# Editing a nanobody against a nucleotidyltransferase substrate binding protein like protein

The target was a nucleotidyltransferase substrate binding protein like protein from Bacillota.

Target sequence: MNNRDFQIISKIFKEIEVVEDLIVGFNLEKFSSDERTKRAVCMTIINIGELTKSLTEDFKDAYNNIPWKSIAGMRDITAHKYQTLKVGDVWVTILNDIPKLKVQLNEILKDVLD

Starting nanobody, numbered sequentially along the chain: EVQLVESGGGQVETGGSLRLSCQASGSTFSDYGMAWFRQRPGKEREFVATITSLDGLTTYGSSVKGRFTISRDNAKSTVYLQMNSLKPEDTAVYYCYALEWLRRSWGQGTQVTVSS

The two are predicted to dock like this:
């Protein structure tokens, strides 16, 4: 793994930790009604998608079990269709997809330390 | 690409129970967060329940919490919605839904009608 891809993965991991912190103690109803938190989460998932676009193709091919194209596409959906973005879709993404990505990135980071 | 097919809809009396099923095909079911949404007459689709792929954690909309239960069987690539203590307000088309990174896949829906 080149150093640039390592730095990008580390930044994505930190953005995931930001999402987790933002939703501590939340359920869907609280999330739906909290404009501040919704906007902060949306900005954070935009950042994750942007960082994903900067990874090399060689890196994405080596870890092709991660849906890099879908993660990058999330940025475009969030940024361009915010007015029609459904809060339920964001909620499912942060409950289902974000934790899976965190596990996958943690395994990558552990391998590099060897 | 995941394809979703709902079943188990029908007509039921107030206070009754119904179990919906959603069969997934064409993709790795165990990778998807699965959910149920519904569209009541004249209303937008609303969230009903979701179940995560990693830990099987469940979340419910406030109007169904305590009455509905979502579950999944990864061996059968199926997600279920057990609906108890049904009310006329639960009358809707129920949609199965798979989500991956804000990309949605929907079933065609199954009608549930709760009569007084």
């Amino acid at each position: 793994m080149n150093n640039r891809d390592f730095q990008i993965i580390s930044k994505i991991f930190k953005e995931i930790e930001v999402v987790e912190d933002l939703i501590v103690g939340f359920n869907l109803e609280k999330f739906s009604s909290d404009e501040r938190t919704k906007r902060a989460v949306c900005m954070t998932i935009i950042n994750i998608g942007e960082l994903t676009k900067s990874l090399t193709e060689d890196f994405k091919d080596a870890y092709n079990n991660i849906p890099w194209k879908s993660i990058a596409g999330m940025r475009d959906i969030t940024a361009h269709k915010y007015q029609t973005l459904k809060v339920g879709d964001v909620w499912v993404t942060i409950l289902n997809d974000i934790p899976k990505l965190k596990v996958q990135l943690n395994e990558i980071l552990k391998d590099v330390l060897d | 690409e995941v394809q979703l097919v709902e079943s188990g809809g029908g007509q039921v009396e107030t206070g009754g129970s119904l179990r919906l099923s959603c069969q997934a095909s064409g993709s790795t079911f165990s990778d998807y967060g699965m959910a149920w949404f519904r569209q009541r007459p004249g209303k937008e689709r609303e969230f009903v329940a979701t179940i995560t792929s990693l830990d099987g954690l469940t979340t419910y909309g406030s109007s169904v919490k305590g009455r509905f239960t979502i579950s999944r069987d990864n061996a059968k690539s199926t997600v279920y919605l057990q609906m108890n203590s049904l009310k006329p307000e639960d009358t809707a088309v129920y949609y199965c839904y798979a989500l991956e990174w804000l990309r949605r896949s929907w079933g065609q829906g199954t009608q549930v009608t709760v009569s007084s």

All structures and outcomes here were computed, with designs judged at their predicted interfaces, and none was measured.

1. The first mutant combined T to E at position 52, in CDR2, with L to G at position 99, in CDR3. It ranked lower than the starting design, which remained the baseline. The binder's T52 had rested against target L95 and N96, and its L99 against target D89, V92 and T93. The mutant could not be placed reliably on the target, so there were no new contacts to interpret, and neither edit could be blamed alone.

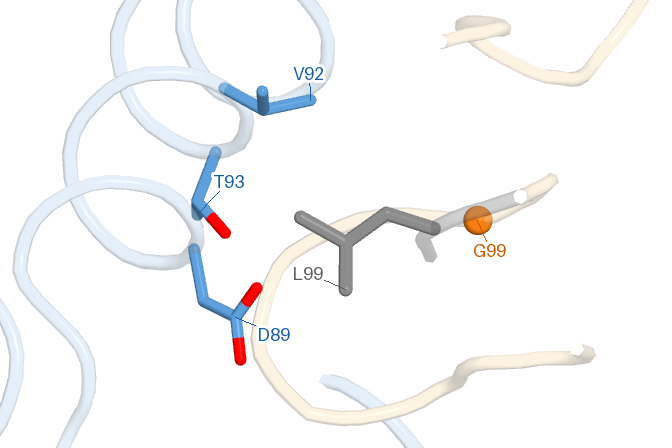
L to G at position 99, overlaid on the earlier design's pose near target D89, V92 and T93, with the old side chain gray, the new one orange and target residues blue. The close-ups each come from a single predicted structure, whose polar contacts are dashed; the description keeps to bonds found in a majority of the models.

2. L to I at position 54, in CDR2, was predicted to be neutral. The leucine had touched target P99, whereas the isoleucine leaned on the neighboring K100. One nonpolar side chain apparently served as well as the other, and the baseline stayed.

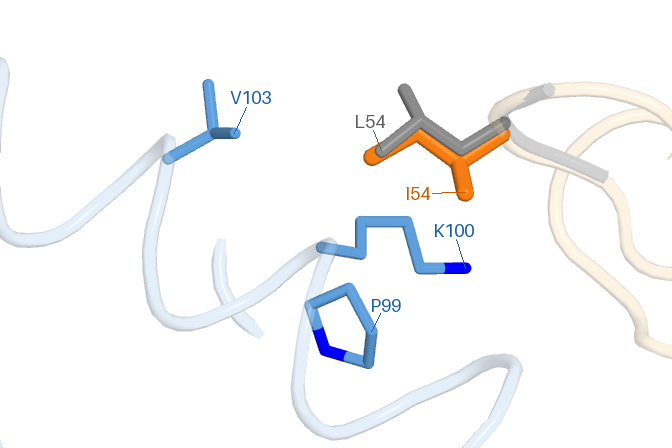
L to I at position 54, with target P99, K100 and V103.

3. With W to L at position 101, in CDR3, the mutant ranked level with the baseline and was set aside. The tryptophan had covered a largely hydrophobic target patch of S70, I71, M74, T93, D97, I98 and L101. Leucine gave up target T93, I98 and L101, picked up P67, and kept the backbone hydrogen bond to D97. Next door, binder L102 gained packing and a backbone hydrogen bond with target T93, which may have offset the losses.

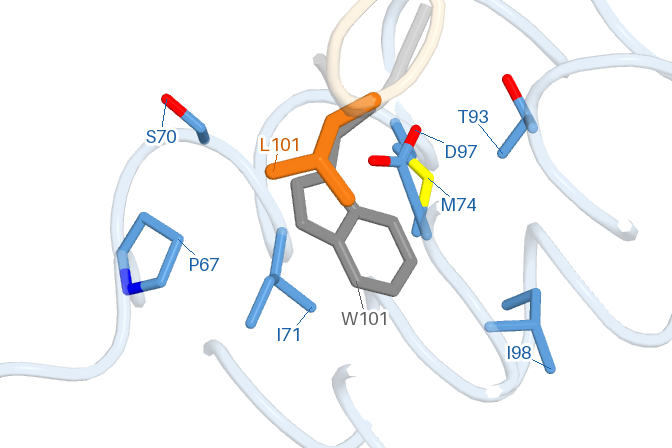
W to L at position 101, with target P67, S70, I71, M74, T93, D97 and I98.

4. L to Y at position 54 also left the ranking essentially unchanged, and leucine was retained. The tyrosine kept target P99 and extended to V103, while binder L102 formed its backbone hydrogen bond to target T93. Extra reach brought no predicted gain, suggesting that position 54 was a tolerant spot at the rim of the interface.

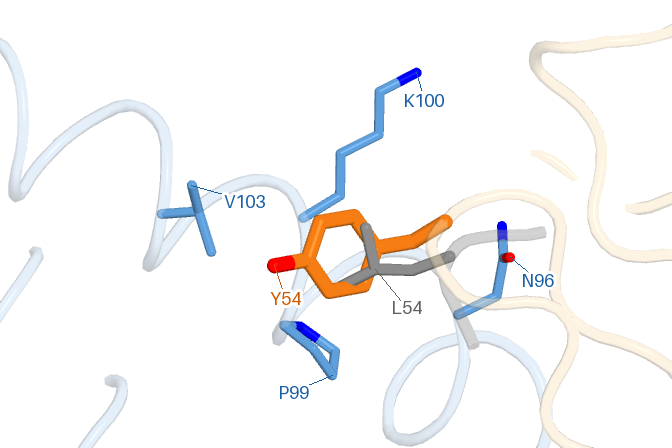
L to Y at position 54, with target N96, P99, K100 and V103.

5. Next came G to A at position 33, in CDR1, which was predicted to be beneficial. Glycine had only grazed target N96, but alanine sat against it, and binder S53 gained a hydrogen bond to target K100. The added methyl group probably filled a small gap, and it may also have stiffened the loop. This mutant became the baseline.

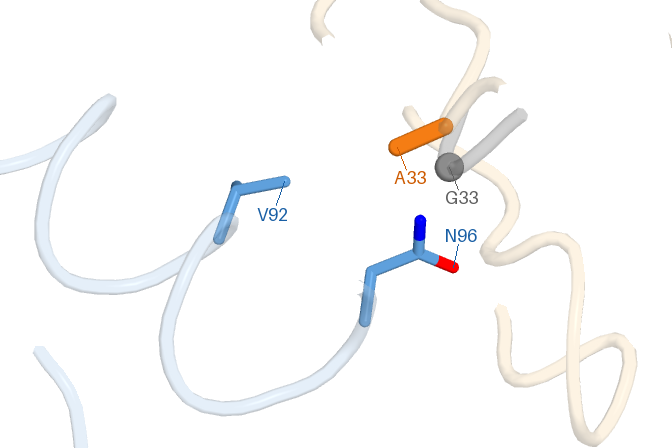
G to A at position 33, with target V92 and N96.

6. For T to Q at position 52, the prediction was neutral. Threonine had lain against target N96, and the longer glutamine hardly reached it. Binder A33 lost its own contact with that asparagine, while binder L102 engaged target T93. The gains and losses seemed to cancel, and the edit was dropped.

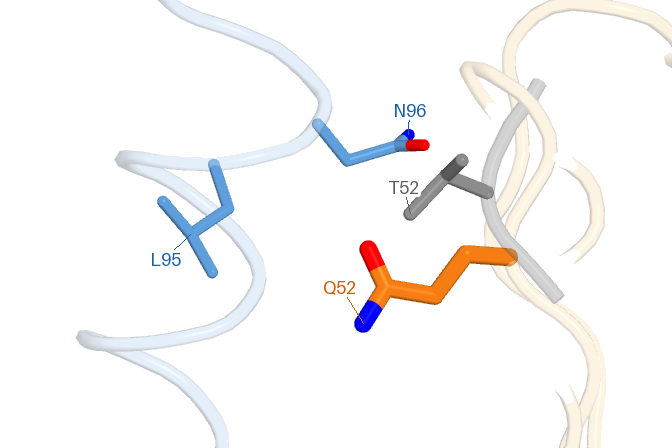
T to Q at position 52, with target L95 and N96.

7. D to E at position 31, in CDR1, ranked about the same as the baseline and was not kept. A backbone hydrogen bond to target K100 gave way to one with target N96. Neither acidic side chain formed a salt bridge with the lysine, which may be why the extra length mattered little.

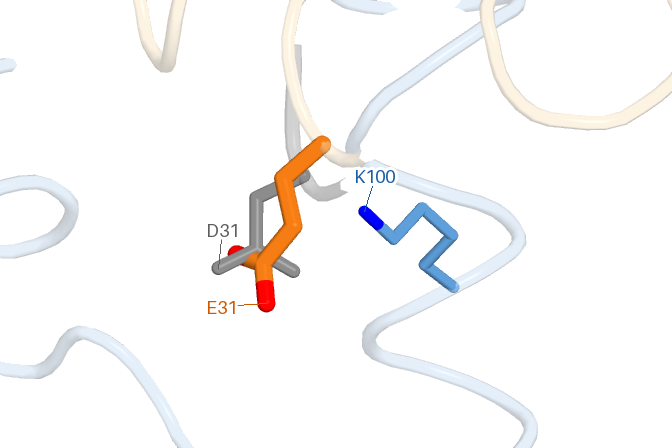
D to E at position 31, with target K100.

8. Y to L at position 97, in CDR3, was predicted to be neutral. The tyrosine had hydrogen-bonded to target D89, whereas leucine, with no hydroxyl to offer, made no lasting contact with the target. That bond therefore appeared dispensable in this design, although the baseline kept its tyrosine.

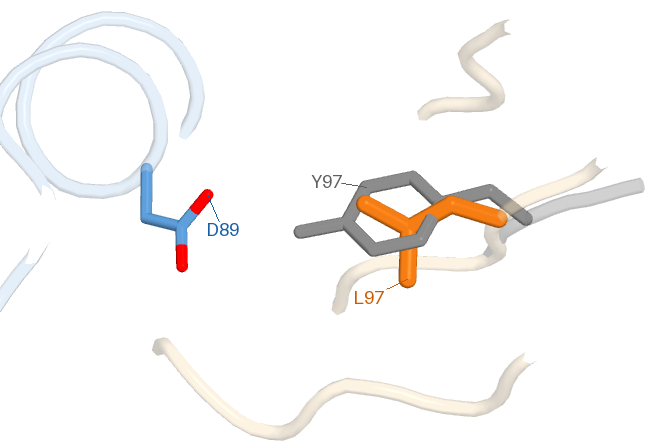
Y to L at position 97, with target D89.

9. The mutant with L to W at position 99 ranked neither higher nor lower, so the baseline held. Leucine had contacted target D89 and V92. Tryptophan lay against V92 and N96 and hydrogen-bonded to the V92 backbone. Elsewhere, binder E100 gained a salt bridge with target K100, and binder S62 a hydrogen bond to target E29, but binder S53 and L54 both let go of K100. The large ring seemed to redistribute contacts without improving the overall fit.

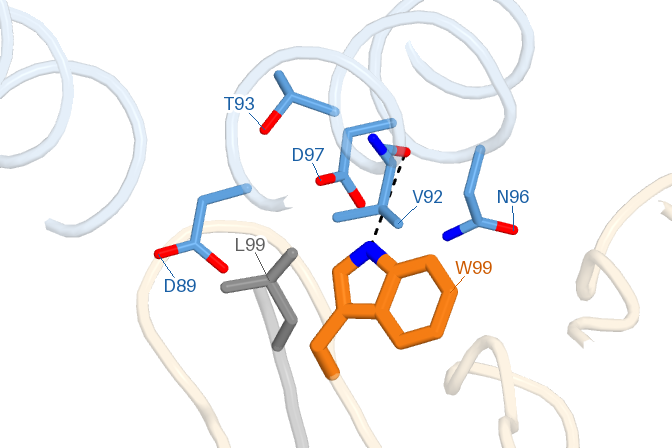
L to W at position 99, with target D89, V92, T93, N96 and D97.

10. S to R at position 53, in CDR2, was paired with W to Y at position 101. Together they were predicted to be neutral, and neither was carried forward. The arginine kept a backbone hydrogen bond to target N96, but lost the serine's side-chain bonds to N96 and K100 and brought a positive charge close to that lysine. The tyrosine traded target T93, I98 and L101 for P67 and an added hydrogen bond to the D97 backbone. A cost from one edit could have masked a benefit from the other.

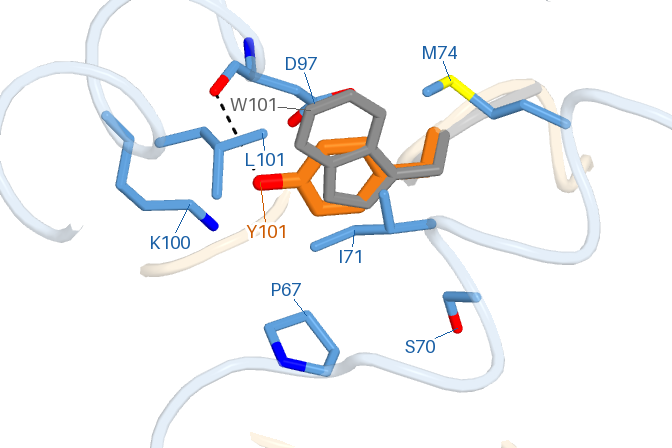
W to Y at position 101, with target P67, S70, I71, M74, D97, K100 and L101.

11. W to F at position 101, made on its own, ranked higher and gave a new baseline. Phenylalanine released target T93 and I98, gained P67, and kept S70, I71, M74, L101 and the backbone hydrogen bond to D97. Binder L102 again engaged target T93, but that had also happened in neutral mutants. Of the residues tried here, only phenylalanine touched both target P67 and L101, suggesting that a compact, nonpolar ring fitted the patch best.

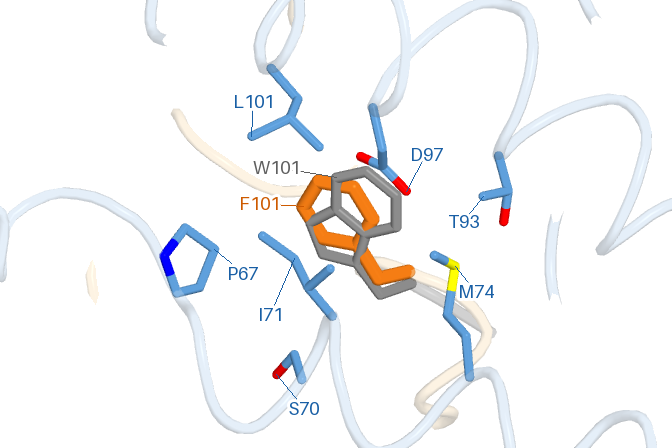
W to F at position 101, with target P67, S70, I71, M74, T93, D97 and L101.

12. T to N at position 52 came together with L to S at position 99, and the pair was predicted to be beneficial. The asparagine kept threonine's contact with target N96 and added a backbone hydrogen bond to it, while binder S53 and L54 lost their bonds to that residue. The serine exchanged leucine's packing on target D89 and V92 for a hydrogen bond to T93. In the binder's framework, F37 now met target G88 and V92, and F47 met target L28. A smaller residue at 99 may have let the framework settle closer, but neither edit was tested alone. Both entered the baseline.

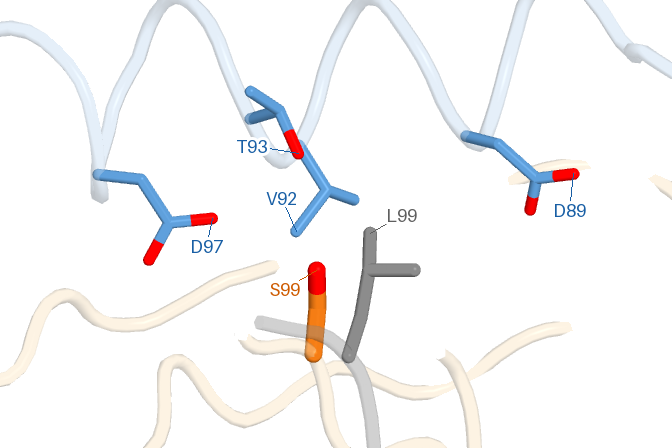
L to S at position 99, with target D89, V92, T93 and D97.

13. S to T at position 53 ranked higher and was carried forward. Both serine and threonine merely brushed target K100, and the neighboring binder L54 moved from K100 to target P99. These contacts did not explain the gain, though the branched threonine might have steadied the loop.

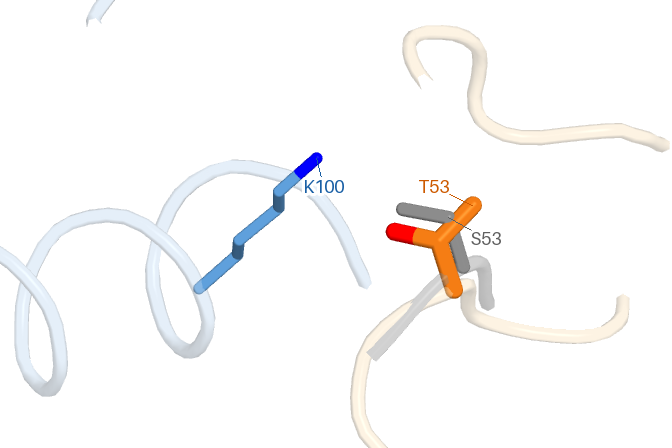
S to T at position 53, with target K100.

14. A neutral prediction followed L to I at position 57, in CDR2. Neither residue stayed in contact with the target, so this conservative swap presumably had little to alter at the interface. The baseline was unchanged.

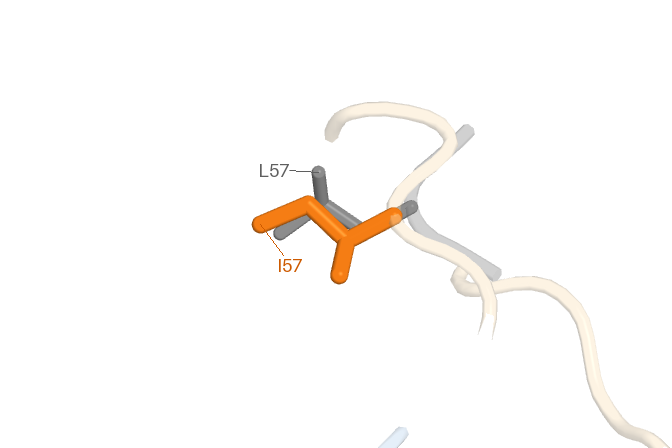
L to I at position 57, with no target residue near enough to be drawn.

15. A to R at position 33 was predicted to be strongly deleterious, and alanine stayed. The arginine left target N96 for V92. Binder F101 gained contact with target T93, but the framework residues F37 and F47 lost their hold on target G88, V92 and L28. A space that suited a methyl group was probably too tight for a long, charged side chain, which may have pushed the framework away.

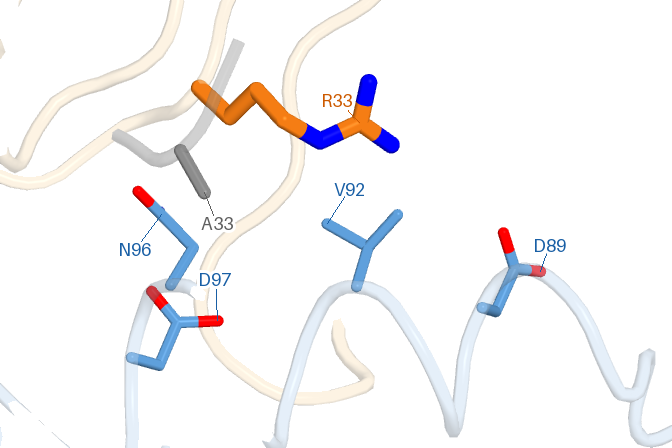
A to R at position 33, with target D89, V92, N96 and D97.

16. With L to F at position 102, in CDR3, the mutant ranked far lower and was rejected. Leucine had nestled among target M74, I77, D89, V90 and T93, with a backbone hydrogen bond to T93. Phenylalanine kept that packing and also reached target I45 and L85, but lost the hydrogen bond. Despite touching more of the pocket, the ring was probably too bulky to sit there without displacing the loop's backbone.

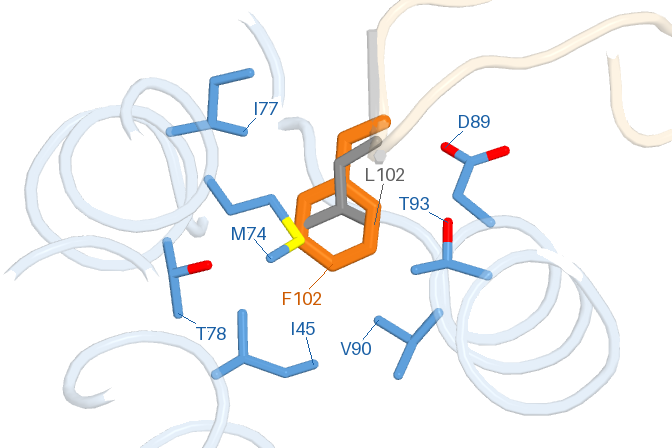
L to F at position 102, with target I45, M74, I77, T78, D89, V90 and T93.

17. L to I at position 102 was likewise predicted to be strongly deleterious and was discarded. Isoleucine kept target M74 and I77 but shifted toward S70 and G73, abandoning D89, V90 and T93. Its backbone hydrogen bond went to S70 instead of T93, and binder E100 lost its side-chain bond to S70. Isoleucine is the same size as leucine but branches nearer the backbone, so this pocket appeared to select for shape as well as size.

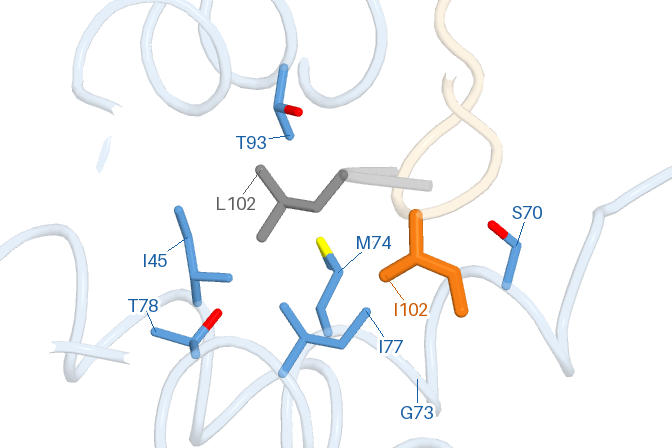
L to I at position 102, with target I45, S70, G73, M74, I77, T78 and T93.

The best design overall was mutant 13. It carried G to A at position 33, T to N at position 52, S to T at position 53, L to S at position 99 and W to F at position 101. It ranked far higher than the starting design, and its interface was predicted with confidence.

Final sequence: EVQLVESGGGQVETGGSLRLSCQASGSTFSDYAMAWFRQRPGKEREFVATINTLDGLTTYGSSVKGRFTISRDNAKSTVYLQMNSLKPEDTAVYYCYASEFLRRSWGQGTQVTVSS

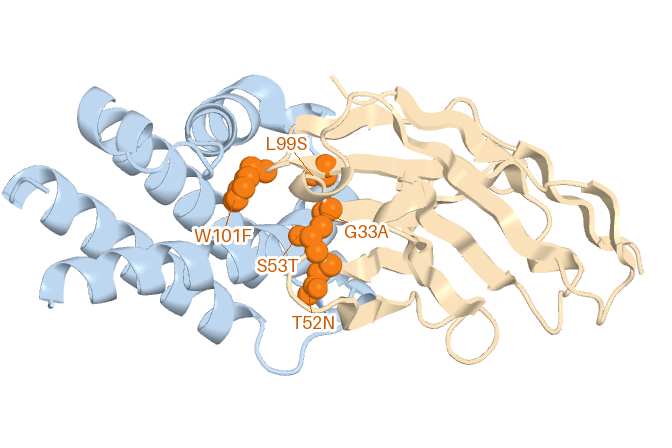
The whole final complex, with the target pale blue, the binder pale orange, and side chains that differ from the start as orange spheres.

The predictions favored a binder that matched this target's largely helical surface with two hydrophobic CDR3 side chains. Phenylalanine at 101 covered target P67, S70, I71, M74 and L101, while leucine at 102 filled the pocket around M74, I77, V90 and T93. Their backbones hydrogen-bonded to target D97 and T93, respectively. On either side, binder E100 bonded to target S70 and binder R104 formed a salt bridge with target D89, though neither was edited.

Around target N96, the predictions favored modest side chains: alanine at binder position 33 and, as a pair with serine at 99, asparagine at 52. Threonine was preferred at 53, for unclear reasons. Framework F37 and F47 supplied aromatic packing against the target surface formed by L28, G88, W91 and V92. Binder positions 31, 54, 57 and 97 tolerated the edits tried, without gain.

The edits to avoid were arginine at 33, the combination of glutamate at 52 with glycine at 99, and either a ring or an early branch at 102. Against this target, the predictions favored side chains that fitted closely while preserving the backbone hydrogen bonds of CDR3 and the packing of the framework.